# Antibody Fv variants against a RelE/ParE family toxin

The target is a type II toxin-antitoxin system RelE/ParE family toxin from Actinomycetes.

Target sequence: MYRVVPDAETFEQVAALPVEALHHYAEVLAVLELQPWSGRPQHESNPGAAVRYWNFGPDGAGQAVYLILEEQREVHLLLVQWLA

Starting Fv, with heavy and light chains each numbered sequentially: VH: EVQLLESGGGLVQPGGSLRLSCAASGFTFSDAAMSWVRQAPGKGLEWVSSIFEDPNLTYYADSVKGRFTISRDNSKNTLYLQMNSLRAEDTAVYYCARTQLGRPSSDNEEWVWGQGTTVTVSS VL: QAVLTQPASLSASPGASASLTCTLRSGFNVGSYNIYWYQQKPGSPPQYLLRYHSDSNKQQGSGVPSRFSGSKDASANAGILLISGLQSEDEADYYCMILHGLSLVFGGGTKLTVL

Structure prediction before any mutation:
Amino acid sequence: MYRVVPDAETFEQVAALPVEALHHYAEVLAVLELQPWSGRPQHESNPGAAVRYWNFGPDGAGQAVYLILEEQREVHLLLVQWLA
Amino acid sequence: EVQLLESGGGLVQPGGSLRLSCAASGFTFSDAAMSWVRQAPGKGLEWVSSIFEDPNLTYYADSVKGRFTISRDNSKNTLYLQMNSLRAEDTAVYYCARTQLGRPSSDNEEWVWGQGTTVTVSS
Amino acid sequence: QAVLTQPASLSASPGASASLTCTLRSGFNVGSYNIYWYQQKPGSPPQYLLRYHSDSNKQQGSGVPSRFSGSKDASANAGILLISGLQSEDEADYYCMILHGLSLVFGGGTKLTVL
């Protein structure tokens, strides 16, 4: 199981999420704790990239971008946003 | 052969600006996370900034945050460091580096250091 | 308090072994980190030596002799760079580094003298 770690900036981004996004964000956290490698890389030509992208919410309104540190069993949030 | 060649260093007064460049070759630049690391005269290595393959993902040491901007142009295989509001404490050799932020089990990718470019901030 | 502590200097004789330590601050567990090692000779950029996480998860840098190896001492919470069969060209500064979150954290460096 991976530990999901925000930094100060991503903590503020999560705090700024609208109420309707919170349930969807919680579902993403559960997935990242179990299967962070299932997120998409930025480029399909680099499928081993440790930076991954996960869209969430209706019509993909939310996006989480994160770094997987496999040996530390940590997922570091890099960006969390809601575009709706 | 992987190579990193820095340029743009020089002598500048406090409060001035410089833009460093790092020309990369021998690897797929657009897939690599890149960093700037500096070394003040007679001192150790200090991380300055990193940028991921996504150019919007940029990170800075507290000592330079708000003054320095890391960027990349993947079409030119070039990494940049825009340095503003320079201080005497910024005097150092600045190294460009390809870092190992990729997947450990698939990484035949290793750290590569550039030659360094010297920045001197002095009245 | 520094995250990584390295002794400032170390001396050893040609042909002997040197054990360079990189101690993580209390609150960090060395077992969780890749420990990266770099060699720097005067007037030159650093050169990557190796990365060590475990015996089954490590990387020797290209062209780095096998007499350079990494390990960990869990009881001391430290990474170790072992240089066996010391040669005069091994005289250099040696830095350790960890990736902590998004930050690259360097030790202060050890000057190795081969006498």

All structures and outcomes described here are computed predictions, and none has been measured in an experiment.

Trial 1. Light N34Y, in CDR-L1, is disfavored by the calculation relative to the reference, meaning the best design so far, here the starting Fv. Light Asn34 rests against target Glu71, whereas the tyrosine variant cannot be placed on the target with confidence. The aromatic ring may be too large for the space beside the glutamate, though there are no new contacts to confirm this. Asparagine stays.

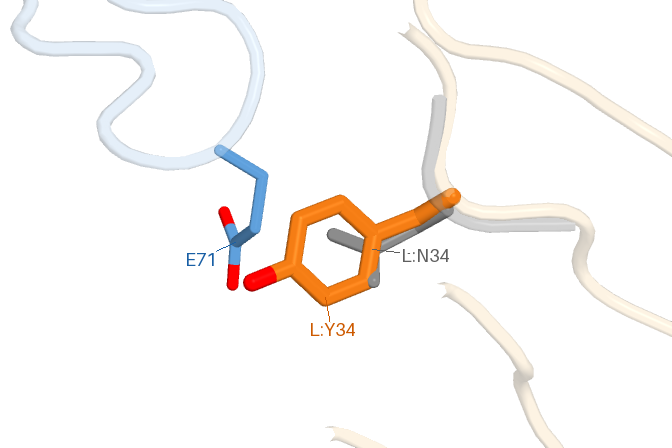
Light N34Y overlaid on the reference pose near target Glu71, with the old side chain in gray, the new one in orange and the target in blue. Throughout, dashed lines are the polar contacts of just the one model drawn; the text follows the consensus of the predictions, so the two can differ.

Trial 2. With heavy F52I, in CDR-H2, predicted affinity decreases. Heavy Phe52 lies against target Val51 and Leu67, hydrophobic residues on the target's strands, and the isoleucine variant has no reliable binding mode. Isoleucine is also hydrophobic, so the patch probably needs the reach or the flat face of the phenyl ring. Phenylalanine is retained.

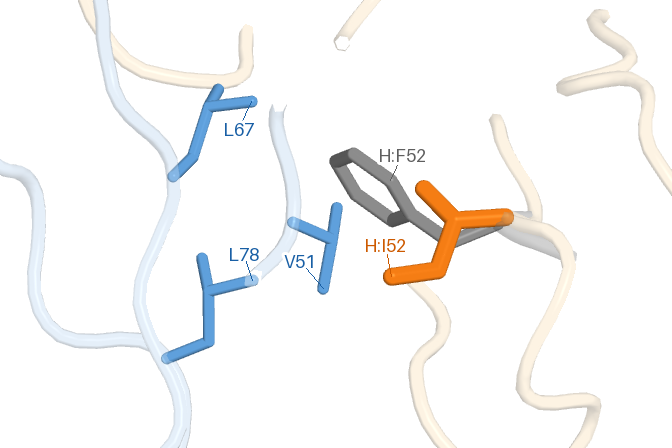
Heavy F52I overlaid on the reference pose, with target Val51, Leu67 and Leu78.

Trial 3. Light N34D is predicted to be harmful. The asparagine touches target Glu71, but with aspartate the model does not settle on a complex. The two side chains are nearly the same size, which points to charge as the cause: a carboxylate here would be expected to repel the glutamate. The change is dropped.

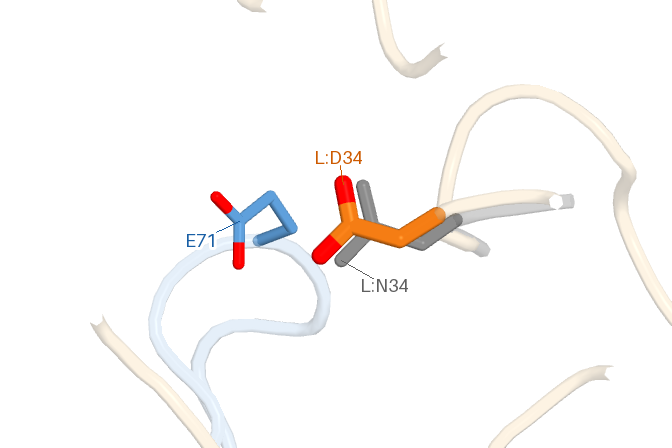
Light N34D beside target Glu71.

Trial 4. Heavy D54F, in CDR-H2, is disfavored by the calculation. Heavy Asp54 sits against target Gln42, makes a backbone hydrogen bond with it and also hydrogen-bonds to target Tyr53. The phenylalanine variant gives no trustworthy pose, so the contacts cannot separate the cost of losing a polar group from that of fitting a rigid ring. The starting Fv remains the reference.

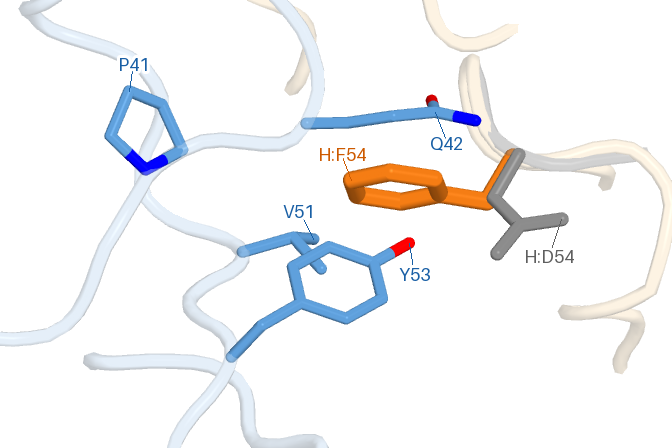
Heavy D54F overlaid on the reference pose, with target Pro41, Gln42, Val51 and Tyr53.

Trial 5. With heavy D54L, predicted affinity increases. The aspartate's contacts with target Gln42 and Tyr53 give way to leucine packing against target Val51, and the Fv shifts. Heavy Asp31 now meets target His43 and hydrogen-bonds to both His43 and Ser45. Meanwhile heavy Pro104, light Tyr33 and light His53 lose their packing against target Glu70, Gln72 and Glu71, respectively. Leucine plausibly suits the nonpolar surface at Val51 while fitting more easily than phenylalanine, although the rearrangement may supply part of the gain. This variant becomes the reference.

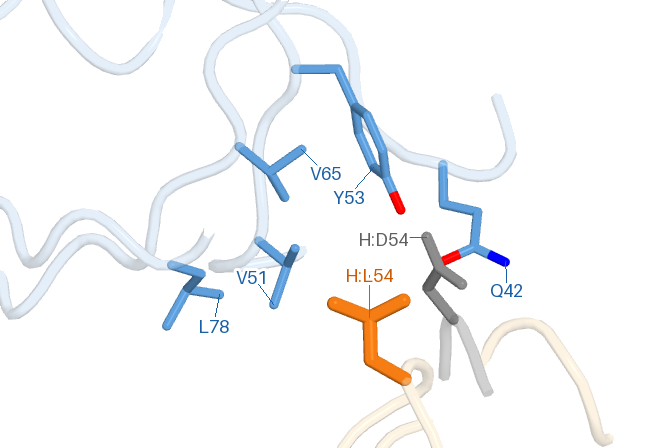
Heavy D54L among target Gln42, Val51, Tyr53, Val65 and Leu78.

Trial 6. Heavy L54N is predicted to be harmful. Where leucine leans on target Val51, asparagine only grazes target Gln42 and Tyr53. The pose moves again, breaking the hydrogen bonds from heavy Asp31 to target His43 and from heavy Gln100 to target Asn46, and taking heavy Glu53 off Val51. Asparagine resembles leucine in shape but is polar, which supports the idea that this position prefers a medium-sized aliphatic side chain. Leucine stays.

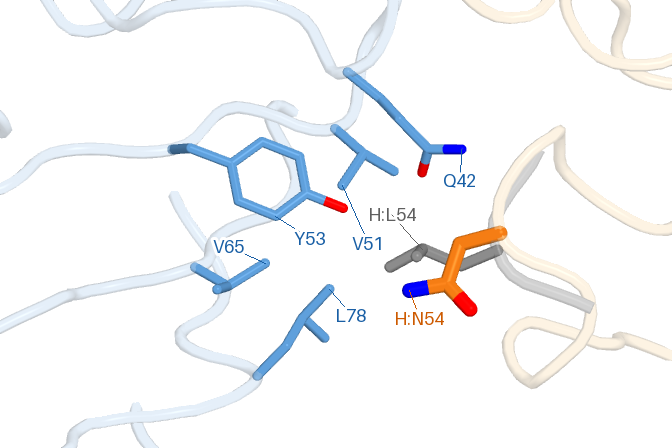
Heavy L54N among target Gln42, Val51, Tyr53, Val65 and Leu78.

Trial 7. Heavy Q100I/S106Y, in CDR-H3, is strongly disfavored by the calculation. In the reference, heavy Gln100 hydrogen-bonds to target Asn46 and heavy Ser106 brushes target Gly48. No dependable complex emerges for the variant. The isoleucine side chain cannot form a hydrogen bond, and tyrosine may crowd the target loop, but either change or both could be responsible. Neither is kept.

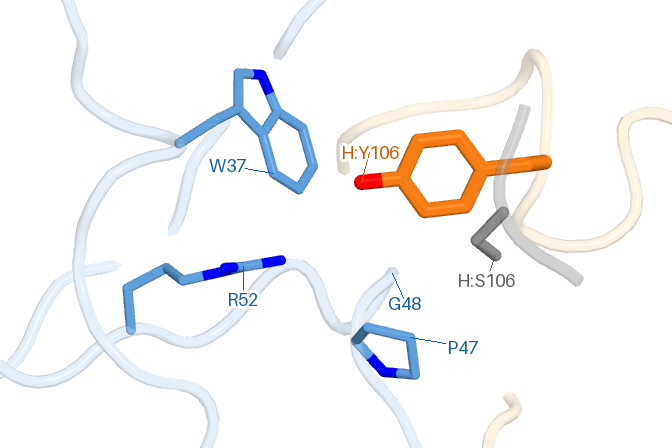
Heavy S106Y with target Trp37, Pro47, Gly48 and Arg52.

Trial 8. Heavy Q100H/L101F, in CDR-H3, is predicted to be helpful. Heavy His100 lies against target Gly48, replacing the glutamine's hydrogen bond to target Asn46. Heavy Phe101, like the leucine before it, makes only marginal contact with target Ala50. Glycine leaves its backbone exposed, so a flat imidazole could fit well there, but this trial isolates neither change and the gain belongs to the pair. Both enter the reference alongside heavy Leu54.

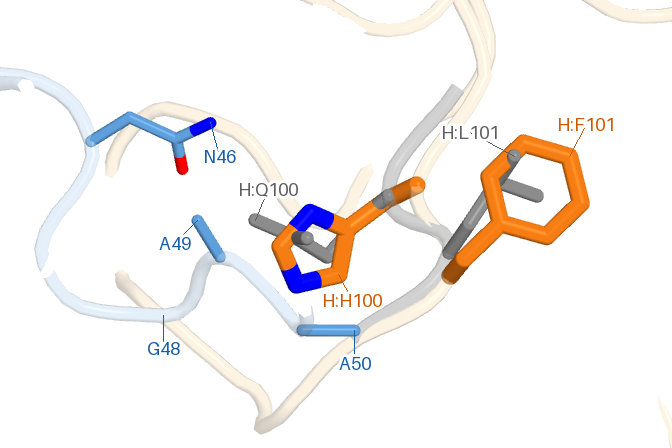
Heavy Q100H/L101F with target Asn46, Gly48, Ala49 and Ala50.

Trial 9. Light H100N, in CDR-L3, is predicted to be harmless, ranking about level with the reference. Light His100 hydrogen-bonds to target Gln72, which the shorter asparagine scarcely reaches. That bond appears to contribute little, as often happens when water can satisfy the same polar groups. With nothing gained, the reference keeps histidine.

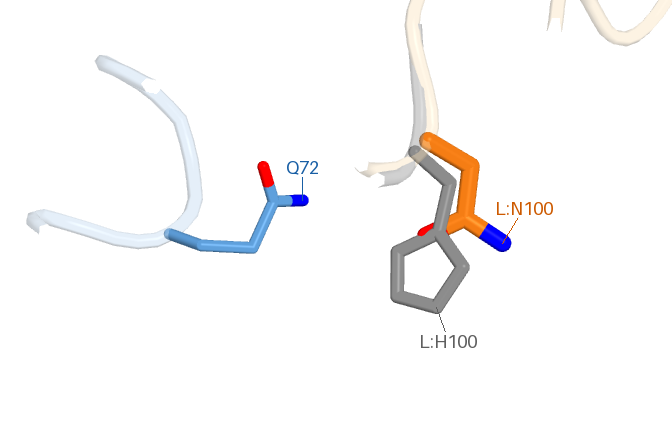
Light H100N beside target Gln72.

Trial 10. With heavy H100D, predicted affinity decreases sharply. Heavy His100 rests on target Gly48, while the placement of the aspartate variant is uncertain. A likely reason is the cost of stripping water from a carboxylate next to an uncharged stretch of target loop, a cost that glutamine and a neutral histidine largely avoid. Histidine is retained.

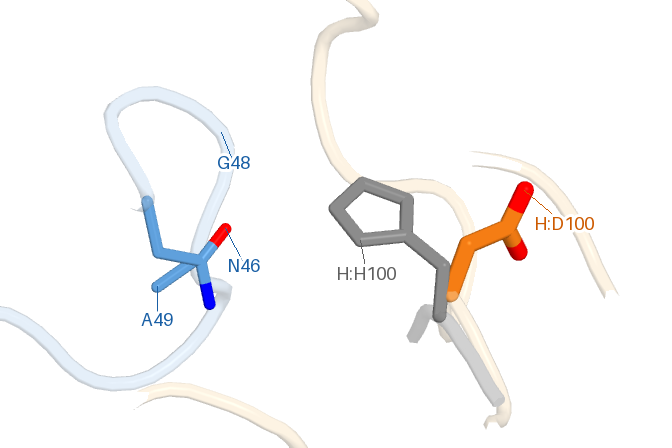
Heavy H100D overlaid on the reference pose, with target Asn46, Gly48 and Ala49.

Trial 11. Heavy D31G/light N34H, in CDR-H1 and CDR-L1, leaves predicted affinity about unchanged. Heavy Gly31 keeps the backbone hydrogen bond with target Asn46 but loses the aspartate's contacts with target His43 and Ser45. Its neighbors take up those partners, with heavy Thr28 hydrogen-bonding to Ser45 and heavy Ser30 to His43. Light His34 exchanges the asparagine's hydrogen bond to target Glu71 for packing and a backbone hydrogen bond with the same residue. These replacements may explain the even result, or the two changes may have opposite effects that cancel. Neither is carried forward.

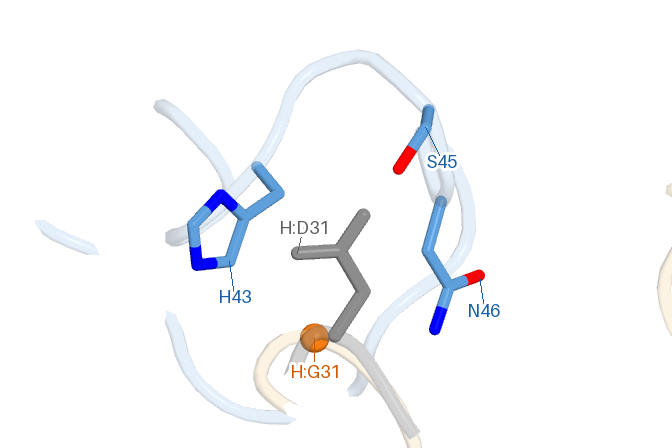
Heavy D31G with target His43, Ser45 and Asn46.

Trial 12. Light G101S, in CDR-L3, is strongly disfavored by the calculation. Serine preserves the glycine's backbone hydrogen bond with target Gln72, and light Asn34 even gains packing against target Glu71, so the contacts do not explain the loss. The loop may rely on a backbone conformation that glycine adopts more easily than other residues. Glycine stays.

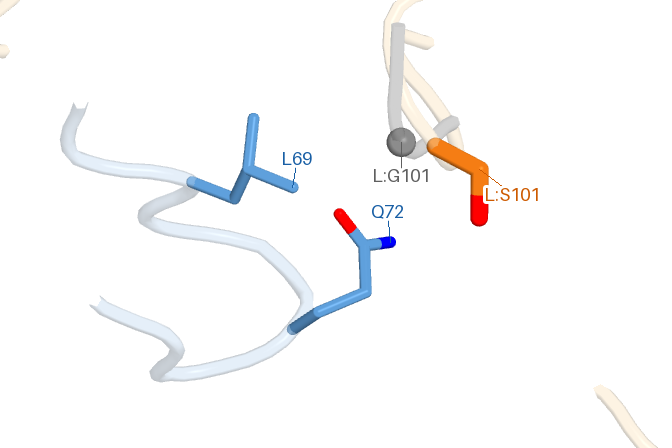
Light G101S with target Leu69 and Gln72.

Trial 13. Heavy E53Y, in CDR-H2, is predicted to be very harmful. Heavy Glu53 lies against target Val51, and with tyrosine the model finds no convincing way to seat the Fv. The flanking heavy Phe52 and Leu54 already contact the same valine, so there may be room for a slender, flexible side chain but not for another ring. The reference keeps glutamate.

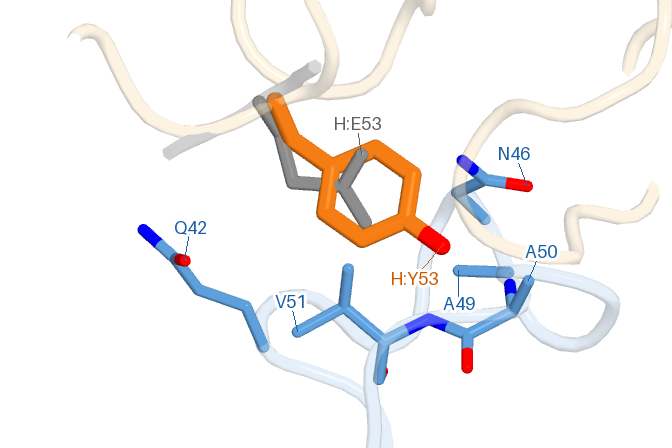
Heavy E53Y overlaid on the reference pose, with target Gln42, Asn46, Ala49, Ala50 and Val51.

Trial 14. With light G101T, predicted affinity decreases. The backbone hydrogen bond with target Gln72 again survives. Light Asn34 gains a backbone hydrogen bond with target Glu71, and heavy His100 comes off target Gly48, but these shifts give no clear explanation. Threonine is larger than serine yet costs less, so a backbone preference for glycine is a more plausible reading than simple crowding. The change is dropped.

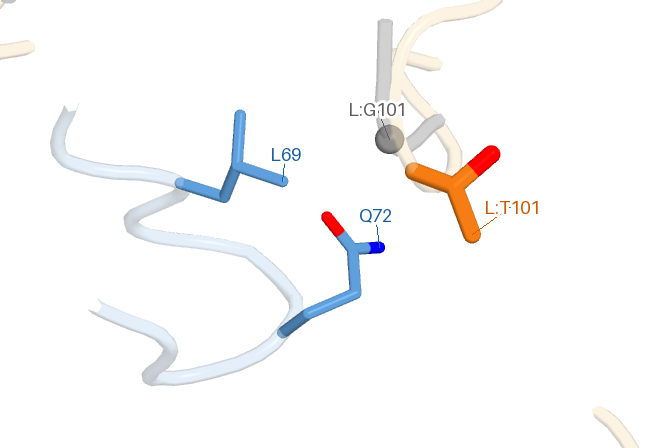
Light G101T with target Leu69 and Gln72.

Trial 15. Light L99R, in CDR-L3, is strongly favored by the calculation. Light Leu99 only skims target Glu71 and Gln72, whereas arginine lies along Glu71 and forms a salt bridge with it. Its length and positive charge probably account for the gain by giving this acidic residue a complementary partner. Elsewhere, heavy Pro104 regains its contact with target Glu70, and heavy His100 loses its packing against target Gly48, which suggests that this packing is dispensable. The variant becomes the reference.

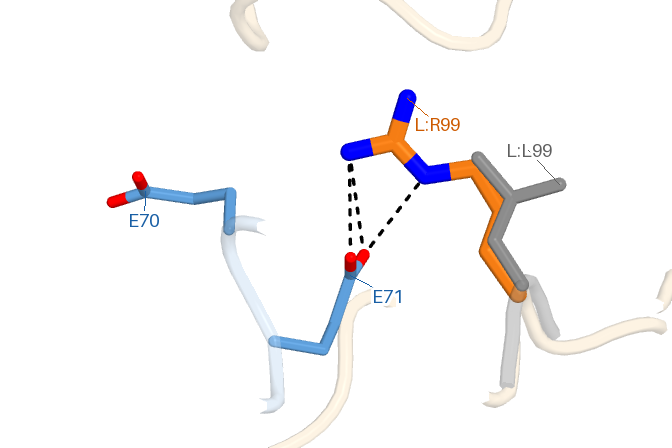
Light L99R with target Glu70 and Glu71.

Trial 16. With heavy F101L/light R99L, which restores both starting leucines, predicted affinity decreases greatly. Light Leu99 loses the salt bridge and packing at target Glu71 and is left with glancing contact. Heavy position 101 hardly touches target Ala50 with either side chain. Heavy Arg103 gains packing against target Gly48 and light Asn34 a backbone hydrogen bond with Glu71, but these do not compensate. Trial 15 points to the missing arginine as the likely main cause, while the share of heavy F101L remains unknown. Neither reversal is kept.

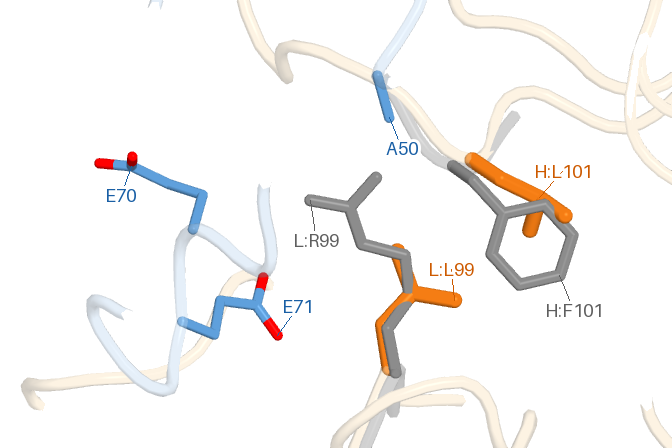
Heavy F101L/light R99L with target Ala50, Glu70 and Glu71.

The best design overall is the one from trial 15, carrying heavy D54L/Q100H/L101F and light L99R. The calculation favors it over the starting Fv by a wide margin and models its interface with confidence.

Final sequence: VH: EVQLLESGGGLVQPGGSLRLSCAASGFTFSDAAMSWVRQAPGKGLEWVSSIFELPNLTYYADSVKGRFTISRDNSKNTLYLQMNSLRAEDTAVYYCARTHFGRPSSDNEEWVWGQGTTVTVSS VL: QAVLTQPASLSASPGASASLTCTLRSGFNVGSYNIYWYQQKPGSPPQYLLRYHSDSNKQQGSGVPSRFSGSKDASANAGILLISGLQSEDEADYYCMIRHGLSLVFGGGTKLTVL

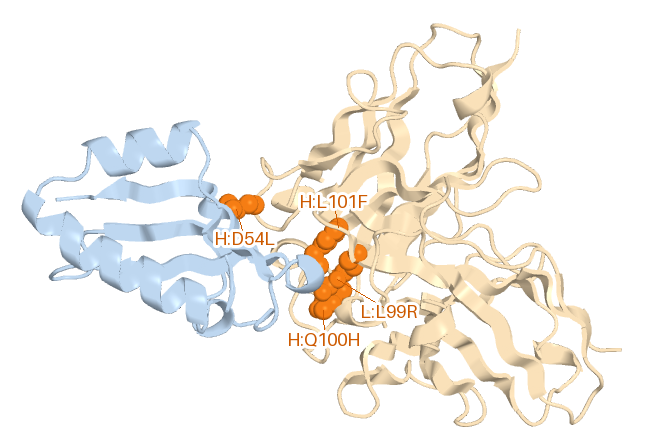
The whole final complex, with the target in pale blue, the binder in pale orange and the side chains that differ from the start as orange spheres.

On this target, the predictions favor a binder that pairs a positive charge with target Glu71. Light Arg99 supplies it and gives the largest predicted gain of any single change. Around it, light Asn34 hydrogen-bonds to Glu71, light Tyr33 contacts target Glu71 and Gln72, and heavy Pro104 rests on target Glu70. Aspartate and tyrosine are disfavored at light position 34. Light position 101, with its backbone hydrogen bond to Gln72, is best left as glycine, since serine and threonine lower predicted affinity even with that bond intact.

The predictions also favor well-fitted hydrophobic cover for the target's strands. Heavy Phe52 lies over target Val51 and Leu67, heavy Leu54 against Val51, heavy Leu57 against target Leu78 and light Leu102 against target Leu69. Shape appears to matter along with hydrophobicity: heavy position 52 prefers phenylalanine to isoleucine, position 53 glutamate to tyrosine, and position 54 leucine to aspartate, asparagine or phenylalanine.

Along the target loop from His43 to Ala50, the favored design makes hydrogen bonds through heavy Asp31 and the backbone of heavy Arg103, a residue that also leans on target Trp37. Histidine and phenylalanine are favored as a pair at heavy positions 100 and 101, while heavy Asp100 and the combination Q100I/S106Y are strongly disfavored. Some hydrogen bonds, such as those from the side chains of heavy Asp31 and light His100, appear replaceable or expendable, so the predictions give priority to the salt bridge, the fit around target Val51 and the glycine in CDR-L3.